Nanobody mutations against the bacterial DNA starvation/stationary phase protection protein

The target is the bacterial DNA starvation/stationary phase protection protein: MTKSPGNNISKKELNTPTDLDPKDVQKVAKALNPLVADLIALWVKTKNYHWHMSGRNFRDYHLMLDDQSEELIATVDPLAERVRKLGAKTITSIGQIAKLQKVQDNDNAQVHPRDMLLDLMEENKKMAHNLREAHSVCEEADDIGGASLLEDYINATERRTWFLFEATRELE

The starting nanobody, numbered sequentially along the chain like the target: EVQLVESGGGLVQAGGSLRLSCVASGITDNIKILAWYRQPPGNERDWVATISDDEPDYADSVKGRFTVSRDNAKNTLYLQMNSLEPEDTATYYCWDIKRNIWGQGTLVTVSS

Modelled complex:
């Protein structure tokens, strides 16, 4: 809101041409932008636990979280660009991410390794749910491109949840 | 909003037992993943136990002596502590991992 250039009268518009209804574009952007923020926040949380991992399963857990973090950050640009392809603005700052994220930060560095994975498992489960909610908005708006991205993200998120679940099960 | 309140701490002689409670309020669903941590005087918080989907896990130092359980009807988690040792003296905290909310703690003192 306060980041406008010094000349609002300029004819600069972010309205990428689209055949979609302008009201539907706004609904989709409102659904996708919090997910852009959440994907970045979950990436940070996954890296936090990757950096602070310890214990007898260190190598397995450290490397798994590195893989999951790489997957997470790779989702951000295509989703933010989808918002721009629709003609809406997207995330502009770390402060905006902090206001929009639903991922719960954890500033405690001394967390038991299994608790780290359980926390991430629940965060990924919640992310999959939130991706489904946004998918419904895309479908109602006939945003097939957004829906297609979200379908891929849901599948990848459920795979991360599955790996975290299997890593935390007690089989002995 | 959401609050966790621990209770049941107190002074007990070595070899004795205590049962701690962690009561959650302000939520509409059950706590799925809850952990007990403890902070001995002058030390950092140490992990004690975690329960996820009714599957508990314990620190080696308490295994066999402590038991976690839950009562979903009351949104309450319990920590049964048996065969207490002076080294168990600490403030005990419950932590809702999903919501990242800690209780205020309950003091347990085990005298020799």
């Amino acid at each position: 809101m306060t980041k406008s250039p010094g000349n609002n009268i300029s004819k600069k518009e972010l309205n990428t041409p689209t055949d979609l209804d302008p009201k539907d574009v706004q609904k989709v952007a409102k659904a996708l932008n919090p997910l852009v923020a959440d994907l970045i926040a979950l990436w940070v949380k996954t890296k936090n636990y990757h950096w602070h991992m310890s214990g007898r399963n260190f190598r397995d857990y450290h490397l798994m979280l590195d893989d999951q973090s790489e997957e997470l950050i790779a989702t951000v640009d295509p989703l933010a660009e989808r918002v721009r392809k629709l003609g809406a603005k997207t995330i502009t700052s770390i402060g905006q991410i902090a206001k929009l994220q639903k991922v719960q930060d954890n500033d405690n560095a001394q967390v038991h390794p299994r608790d780290m994975l359980l926390d991430l498992m629940e965060e990924n489960k919640k992310m999959a749910h939130n991706l489904r909610e946004a998918h419904s908005v895309c479908e109602e708006a006939d945003d097939i491109g957004g829906a297609s991205l979200l379908e891929d993200y849901i599948n990848a998120t459920e795979r991360r949840t599955w790996f975290l679940f299997e890593a935390t099960r007690e089989l002995e | 909003e959401v609050q966790l309140v621990e209770s049941g701490g107190g002074l007990v002689q070595a070899g004795g037992s205590l049962r701690l409670s962690c009561v959650a309020s302000g939520i509409t669903d059950n706590i799925k993943i809850l952990a007990w941590y403890r902070q001995p005087p002058g030390n950092e918080r140490d992990w004690v136990a975690t329960i996820s989907d009714d599957e508990p896990d314990y620190a080696d130092s308490v295994k066999g002596r402590f038991t976690v359980s839950r009562d979903n009807a009351k949104n309450t988690l319990y920590l049964q502590m048996n065969s207490l040792e002076p080294e168990d003296t600490a403030t005990y905290y419950c932590w809702d991992i999903k919501r990242n909310i800690w209780g205020q703690g309950t003091l347990v003192t085990v005298s020799s």

Nothing here has been tested at the bench, and all structures and effects on binding are computed predictions.

The first mutant carries Lys32→Leu in the binder's CDR1, and predicted affinity is essentially unchanged. Neither side chain makes a lasting contact with the target, so the starting sequence remains the working design.

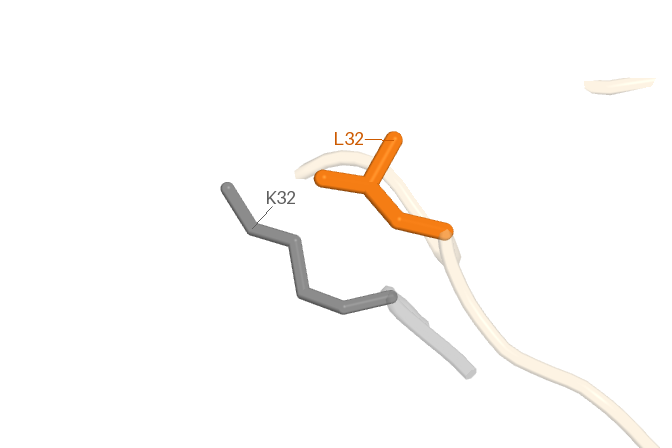
Lys32→Leu, with no target residue near enough to draw; close-ups show old side chains in gray, new ones in orange and target residues in blue. In every panel, a dashed line is a polar contact in that particular model; the text counts only contacts that most of the models share.

Next door, Ile33→Leu has a negative predicted effect. Both isomers rest against the target's helical Leu118 and Glu122, so the contacts don't explain the loss. Ile33 stays.

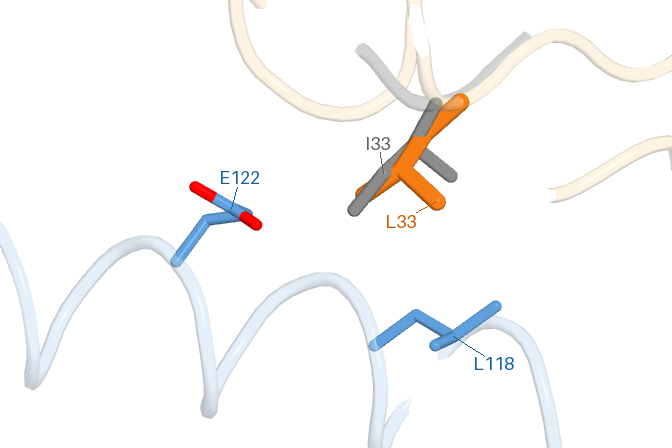
Ile33→Leu beside target Leu118 and Glu122.

With Ser52→Gly, Glu55→Asp and Asp57→Tyr together in CDR2, the modelled interface deteriorates. Tyr57 hydrogen-bonds to target Arg114 and Asp115, and the binder's Asp54 gains a salt bridge to Arg114. However, Gly52 gives up serine's contact with target Leu118, Asp55 no longer engages the target, and binder Ile33, Thr50 and Trp95 each lose some packing. Those losses may outweigh the gains, though no single mutation can be blamed.

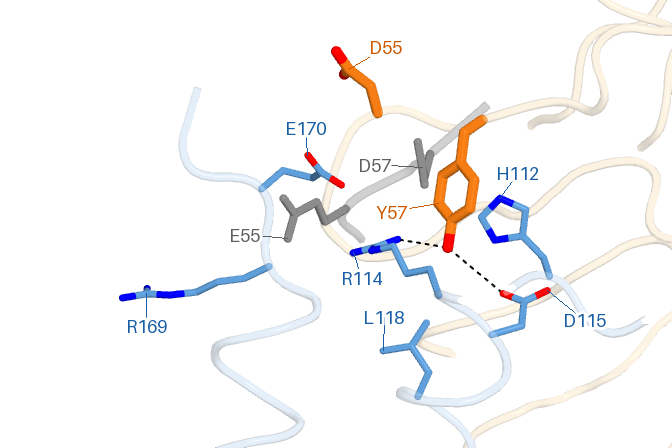
Asp57→Tyr and Glu55→Asp near target His112, Arg114, Asp115 and Glu170.

Combining Ser52→Glu with the CDR3 mutations Ile97→Ser and Asn100→Leu is predicted to destabilize the complex severely. The mutant cannot be placed reliably on the target, so only the old contacts offer clues. Ile97 lies against target Asp115 and Asp119, while Asn100 hydrogen-bonds to the backbone of target Asp105. Serine offers much less surface, and a leucine side chain cannot hydrogen-bond, so either could contribute, as could the new charge near target Leu118.

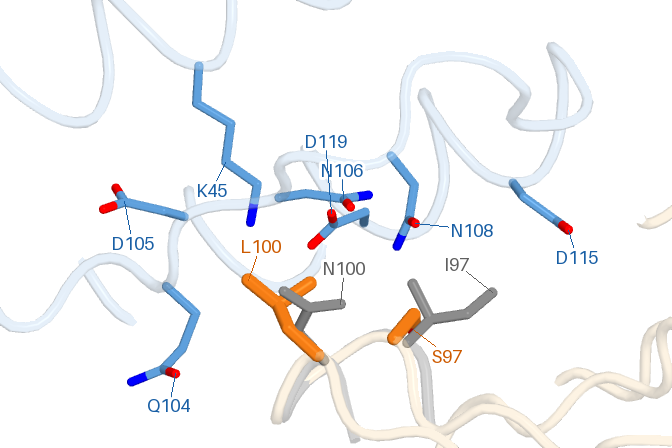
Asn100→Leu and Ile97→Ser laid onto the working design's pose, near target Asp105, Asn106, Asp115 and Asp119.

For Thr50→Asn, Lys98→Ile and Asn100→Gln together, predicted affinity decreases sharply, again without a trustworthy pose. The original residues touch target Asp115, Glu122 and the Asp105–Asn106 loop, respectively. Three parts of the interface are altered at once, and their effects can't be separated here.

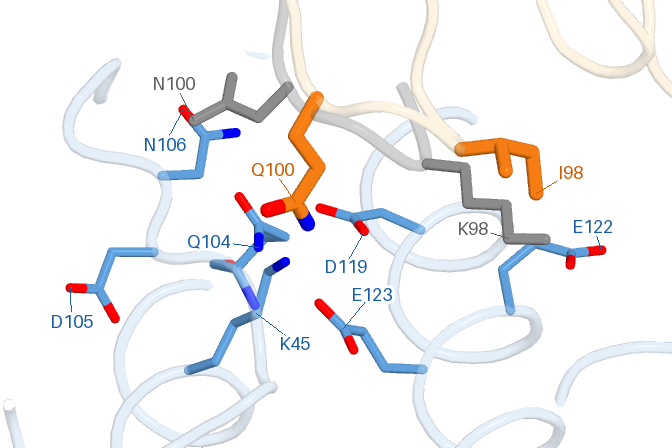
Asn100→Gln and Lys98→Ile laid onto the working design's pose, near target Asp105, Asn106 and Glu122.

Taken alone, Thr50→Asn in CDR2 is inferior by the score, though less drastically. Threonine both hydrogen-bonds to target Asp115 and sits snugly against it. Asparagine keeps a hydrogen bond there and adds one to Arg114, but loses the packing. Threonine's compact, branched shape seems to matter more than extra polar contacts, and it is retained.

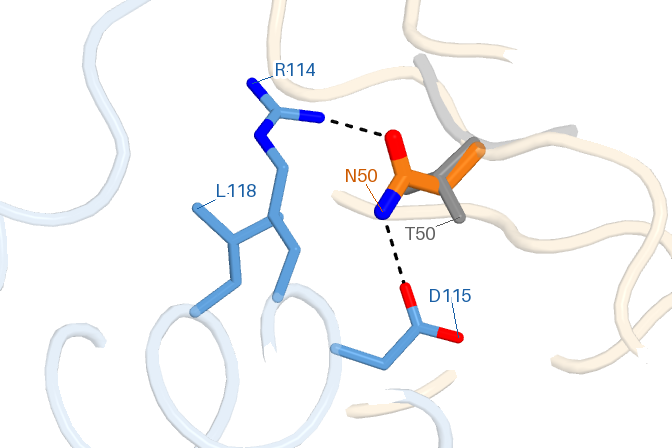
Thr50→Asn with target Arg114, Asp115 and Leu118.

The predicted effect of Ser52→Tyr is positive. Serine reaches only target Leu118, whereas tyrosine covers Leu118 and Met121 and hydrogen-bonds to Glu122. An aromatic ring with a polar tip plausibly suits this hydrophobic patch and its acidic edge. Tyr52 enters the working design.

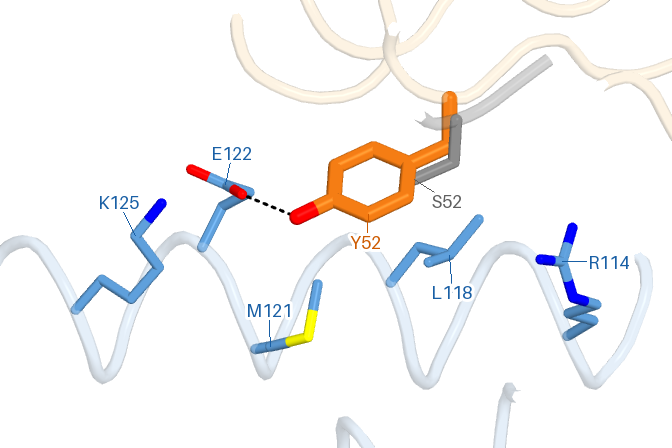
Ser52→Tyr with target Arg114, Leu118, Met121 and Glu122.

Following that with Tyr52→Asp leaves predicted affinity about level. Aspartate abandons the tyrosine contacts and forms a salt bridge with target Arg114, while binder Asp57 loses its own bridge to that arginine. CDR3 contacts shift too, with Ile97 reaching target Leu118 and the Lys98 backbone bonding to target Lys126. Position 52 apparently works through either hydrophobic contact or charge pairing. The working design keeps tyrosine.

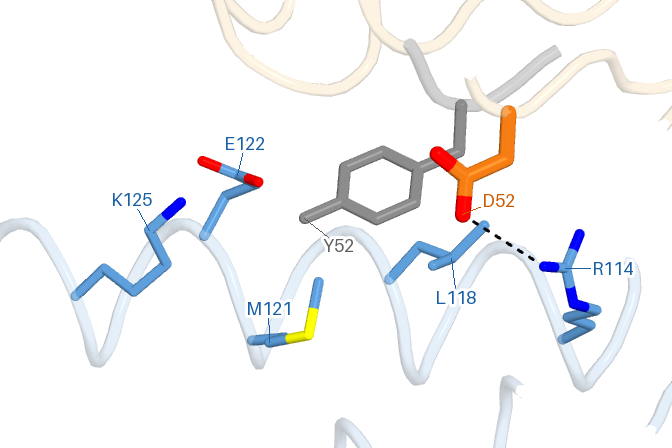
Tyr52→Asp with target Arg114, Leu118, Met121 and Glu122.

Ile31→Leu, Lys32→Leu and Lys98→Arg together are predicted to stabilize the complex. Position 31 stays clear of the target. Leu32 keeps lysine's contact with target Glu122 without putting a positive charge beside target Lys125. Where Lys98 only grazes the surface, Arg98 forms salt bridges with target Asp119 and Glu123 and lies along Glu122 and Glu123, despite the nearby positive charges of target Lys45 and Lys126. Binder Glu55 also gains a bridge to Arg114. This mutant can't apportion the credit, and all three mutations are carried forward.

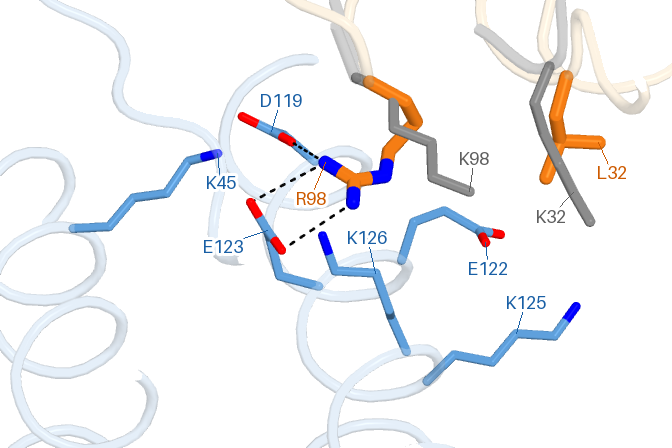
Lys98→Arg and Lys32→Leu near target Asp119, Glu122, Glu123 and Lys125.

When Asn30→Gly, Leu32→Gly and Arg98→Lys are introduced, predicted affinity decreases. Position 30 touches nothing either way, but Gly32 loses the contact with target Glu122. Lys98 still meets Glu122 and bonds to Lys126 through its backbone, yet lacks arginine's salt bridges. Binder Glu55 and Asp57 also lose their bridges to Arg114. The glycines might loosen CDR1 as well, but their share is unknown.

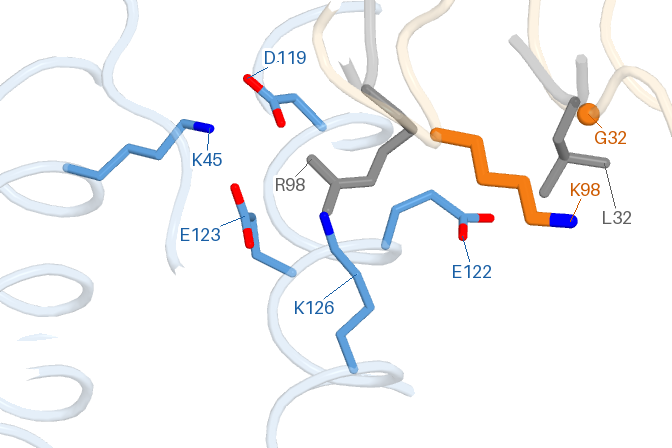
Arg98→Lys and Leu32→Gly near target Asp119, Glu122, Glu123 and Lys126.

Arg98→Lys by itself has a negative predicted effect. Lysine holds no stable contact with the target, and binder Glu55 again loses its bridge to Arg114. This isolates a contribution from Arg98 and suggests that positive charge alone isn't enough at this position.

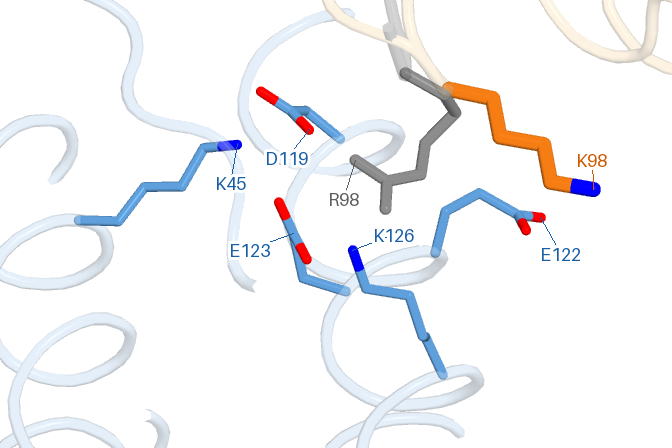
Arg98→Lys facing target Asp119, Glu122 and Glu123.

With Arg98→Met, the modelled interface holds roughly steady. Methionine forms no salt bridges, but it stays against target Glu122 and brings no charge near target Lys45 and Lys126. One reading fits all three side chains: arginine offsets that repulsion with salt bridges, methionine avoids it, and lysine does neither. Arg98 remains in the working design.

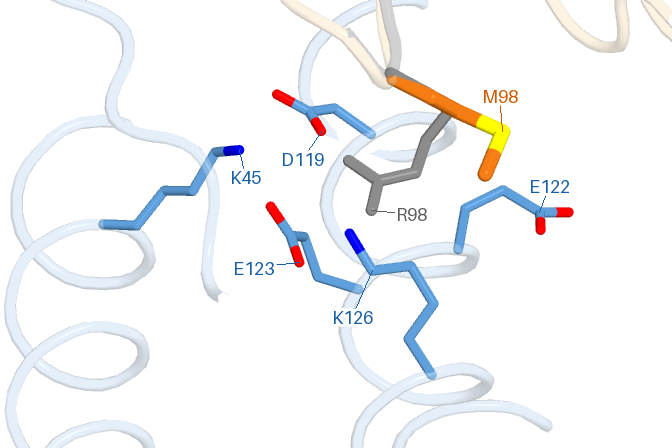
Arg98→Met among target Lys45, Asp119, Glu122, Glu123 and Lys126.

Asn100→Tyr in CDR3 is far inferior by the score. Asparagine touches target Gln104 and hydrogen-bonds to the Asp105 backbone. Tyrosine spreads across Gln104, Asp105 and Asn106 and hydrogen-bonds to target Lys45 and Asp119, but the backbone bond disappears, as does binder Ile33's contact with Glu122. The broader contact probably doesn't make up for a small amide's precise fit to this loop.

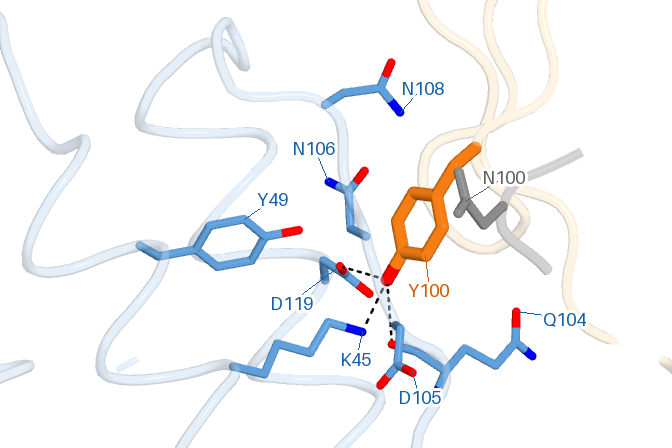
Asn100→Tyr near target Lys45, Gln104, Asp105, Asn106 and Asp119.

Also in CDR3, Ile97→Trp makes predicted affinity decrease steeply, and no dependable binding geometry emerges. Isoleucine nestles against the target helix at Asp115 and Asp119. The much larger indole is presumably too bulky for that space, although there is no reliable structure to confirm a clash.

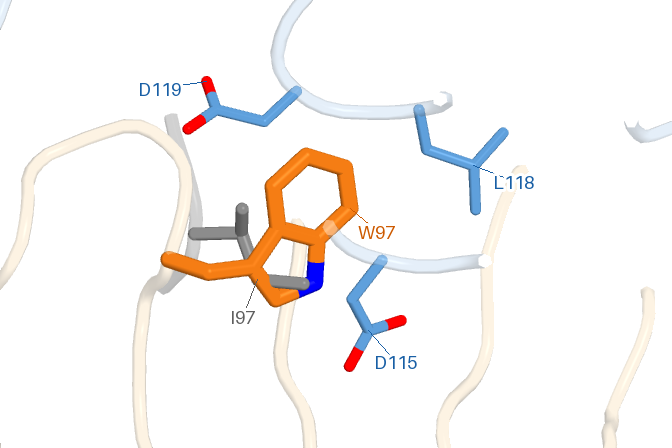
Ile97→Trp beside target Asp115, Leu118 and Asp119.

The mutant combining Ile33→Ala, Tyr52→Trp and Asp57→Glu is predicted to destabilize the complex strongly. Trp52 keeps target Leu118 and Met121 and extends to Phe165 and Arg169, while Glu57 preserves the salt bridge with Arg114. Ala33, though, no longer reaches Leu118 or Glu122, and binder Glu55 loses its bridge to Arg114. A gap at position 33 is a reasonable suspect, but the other mutations can't be cleared.

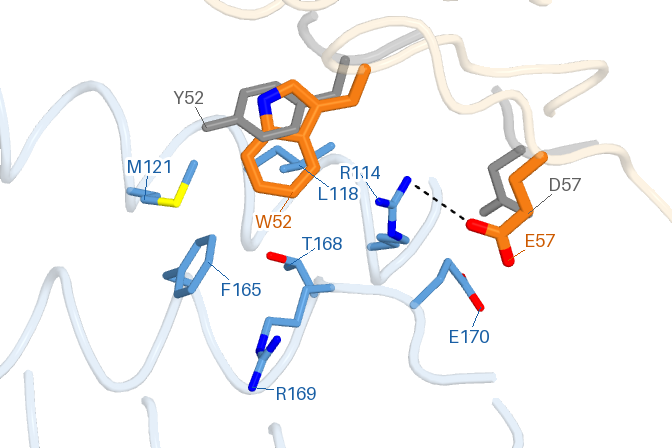
Tyr52→Trp and Asp57→Glu near target Arg114, Leu118, Met121, Phe165 and Arg169.

Ile33→Leu is tried again on the current working design, and the modelled interface improves. Leucine keeps target Leu118 and trades Glu122 for Asp119. The same mutation was unfavorable in the starting sequence, so context evidently matters. Perhaps, with binder Leu32 and Arg98 now covering Glu122, position 33 is free to settle elsewhere on the helix. Leu33 is kept.

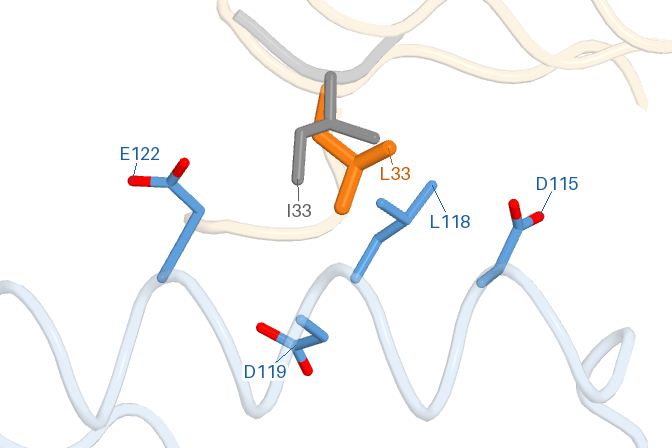
Ile33→Leu with target Asp115, Leu118, Asp119 and Glu122.

Repeating Asn100→Tyr with Leu33 present gives a strongly negative predicted effect. Tyrosine again bonds to target Lys45 and Asp119, at the expense of asparagine's hydrogen bonds to the Asp105 backbone and, in this background, Asn108. Binder Leu32 and Tyr52 lose packing against Glu122, and Leu33 against Asp119, which suggests that the ring disturbs the fit well beyond its own site. Asn100 stays.

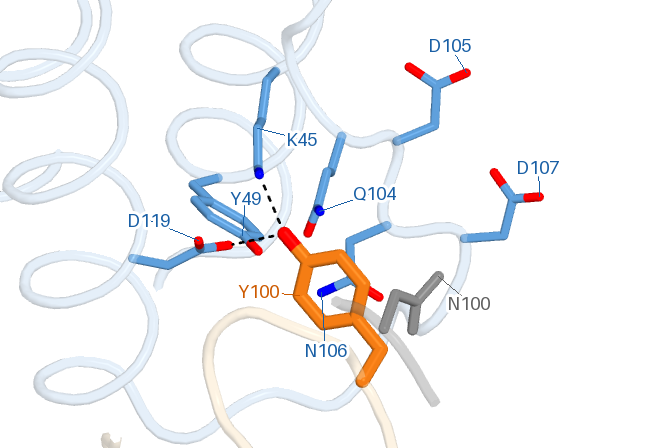
Asn100→Tyr in the Leu33 design, near target Lys45, Gln104, Asp105, Asn106 and Asp119.

The best design overall carries Ile31→Leu, Lys32→Leu, Ile33→Leu, Ser52→Tyr and Lys98→Arg. It has a confidently modelled interface and is far superior to the start by the score: EVQLVESGGGLVQAGGSLRLSCVASGITDNLLLLAWYRQPPGNERDWVATIYDDEPDYADSVKGRFTVSRDNAKNTLYLQMNSLEPEDTATYYCWDIRRNIWGQGTLVTVSS

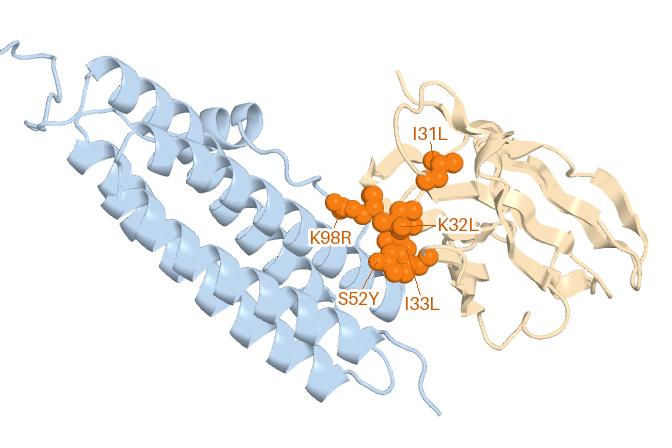
The final complex, with the target pale blue, the binder pale orange and side chains that differ from the start as orange spheres.

On this target, the predictions favor a binder that covers the helix from Arg114 to Glu123 while holding the loop from Gln104 to His112. Along the helix, that means compact Thr50 at target Asp115, a medium aliphatic residue at 97, and another at 33 against target Leu118, where the better isomer depends on the surrounding sequence. Position 52 can use tyrosine on target Leu118 and Met121 or aspartate toward Arg114, which otherwise pairs with binder Asp57. Position 98 prefers arginine, with methionine about equal. The loop is held by Asn100's hydrogen bonds, together with Trp95 against target Asn106 and Val111 and framework Tyr37 and Trp47 at target His112, although those three aromatics were never varied.

The predictions argue against tryptophan at 97, tyrosine at 100, asparagine at 50 and lysine at 98. Shrinking positions 32, 33 or 97 also looks risky, but was tried only alongside other mutations. Above all, they disfavor gaining new contacts at the cost of the close fit at positions 50 and 100.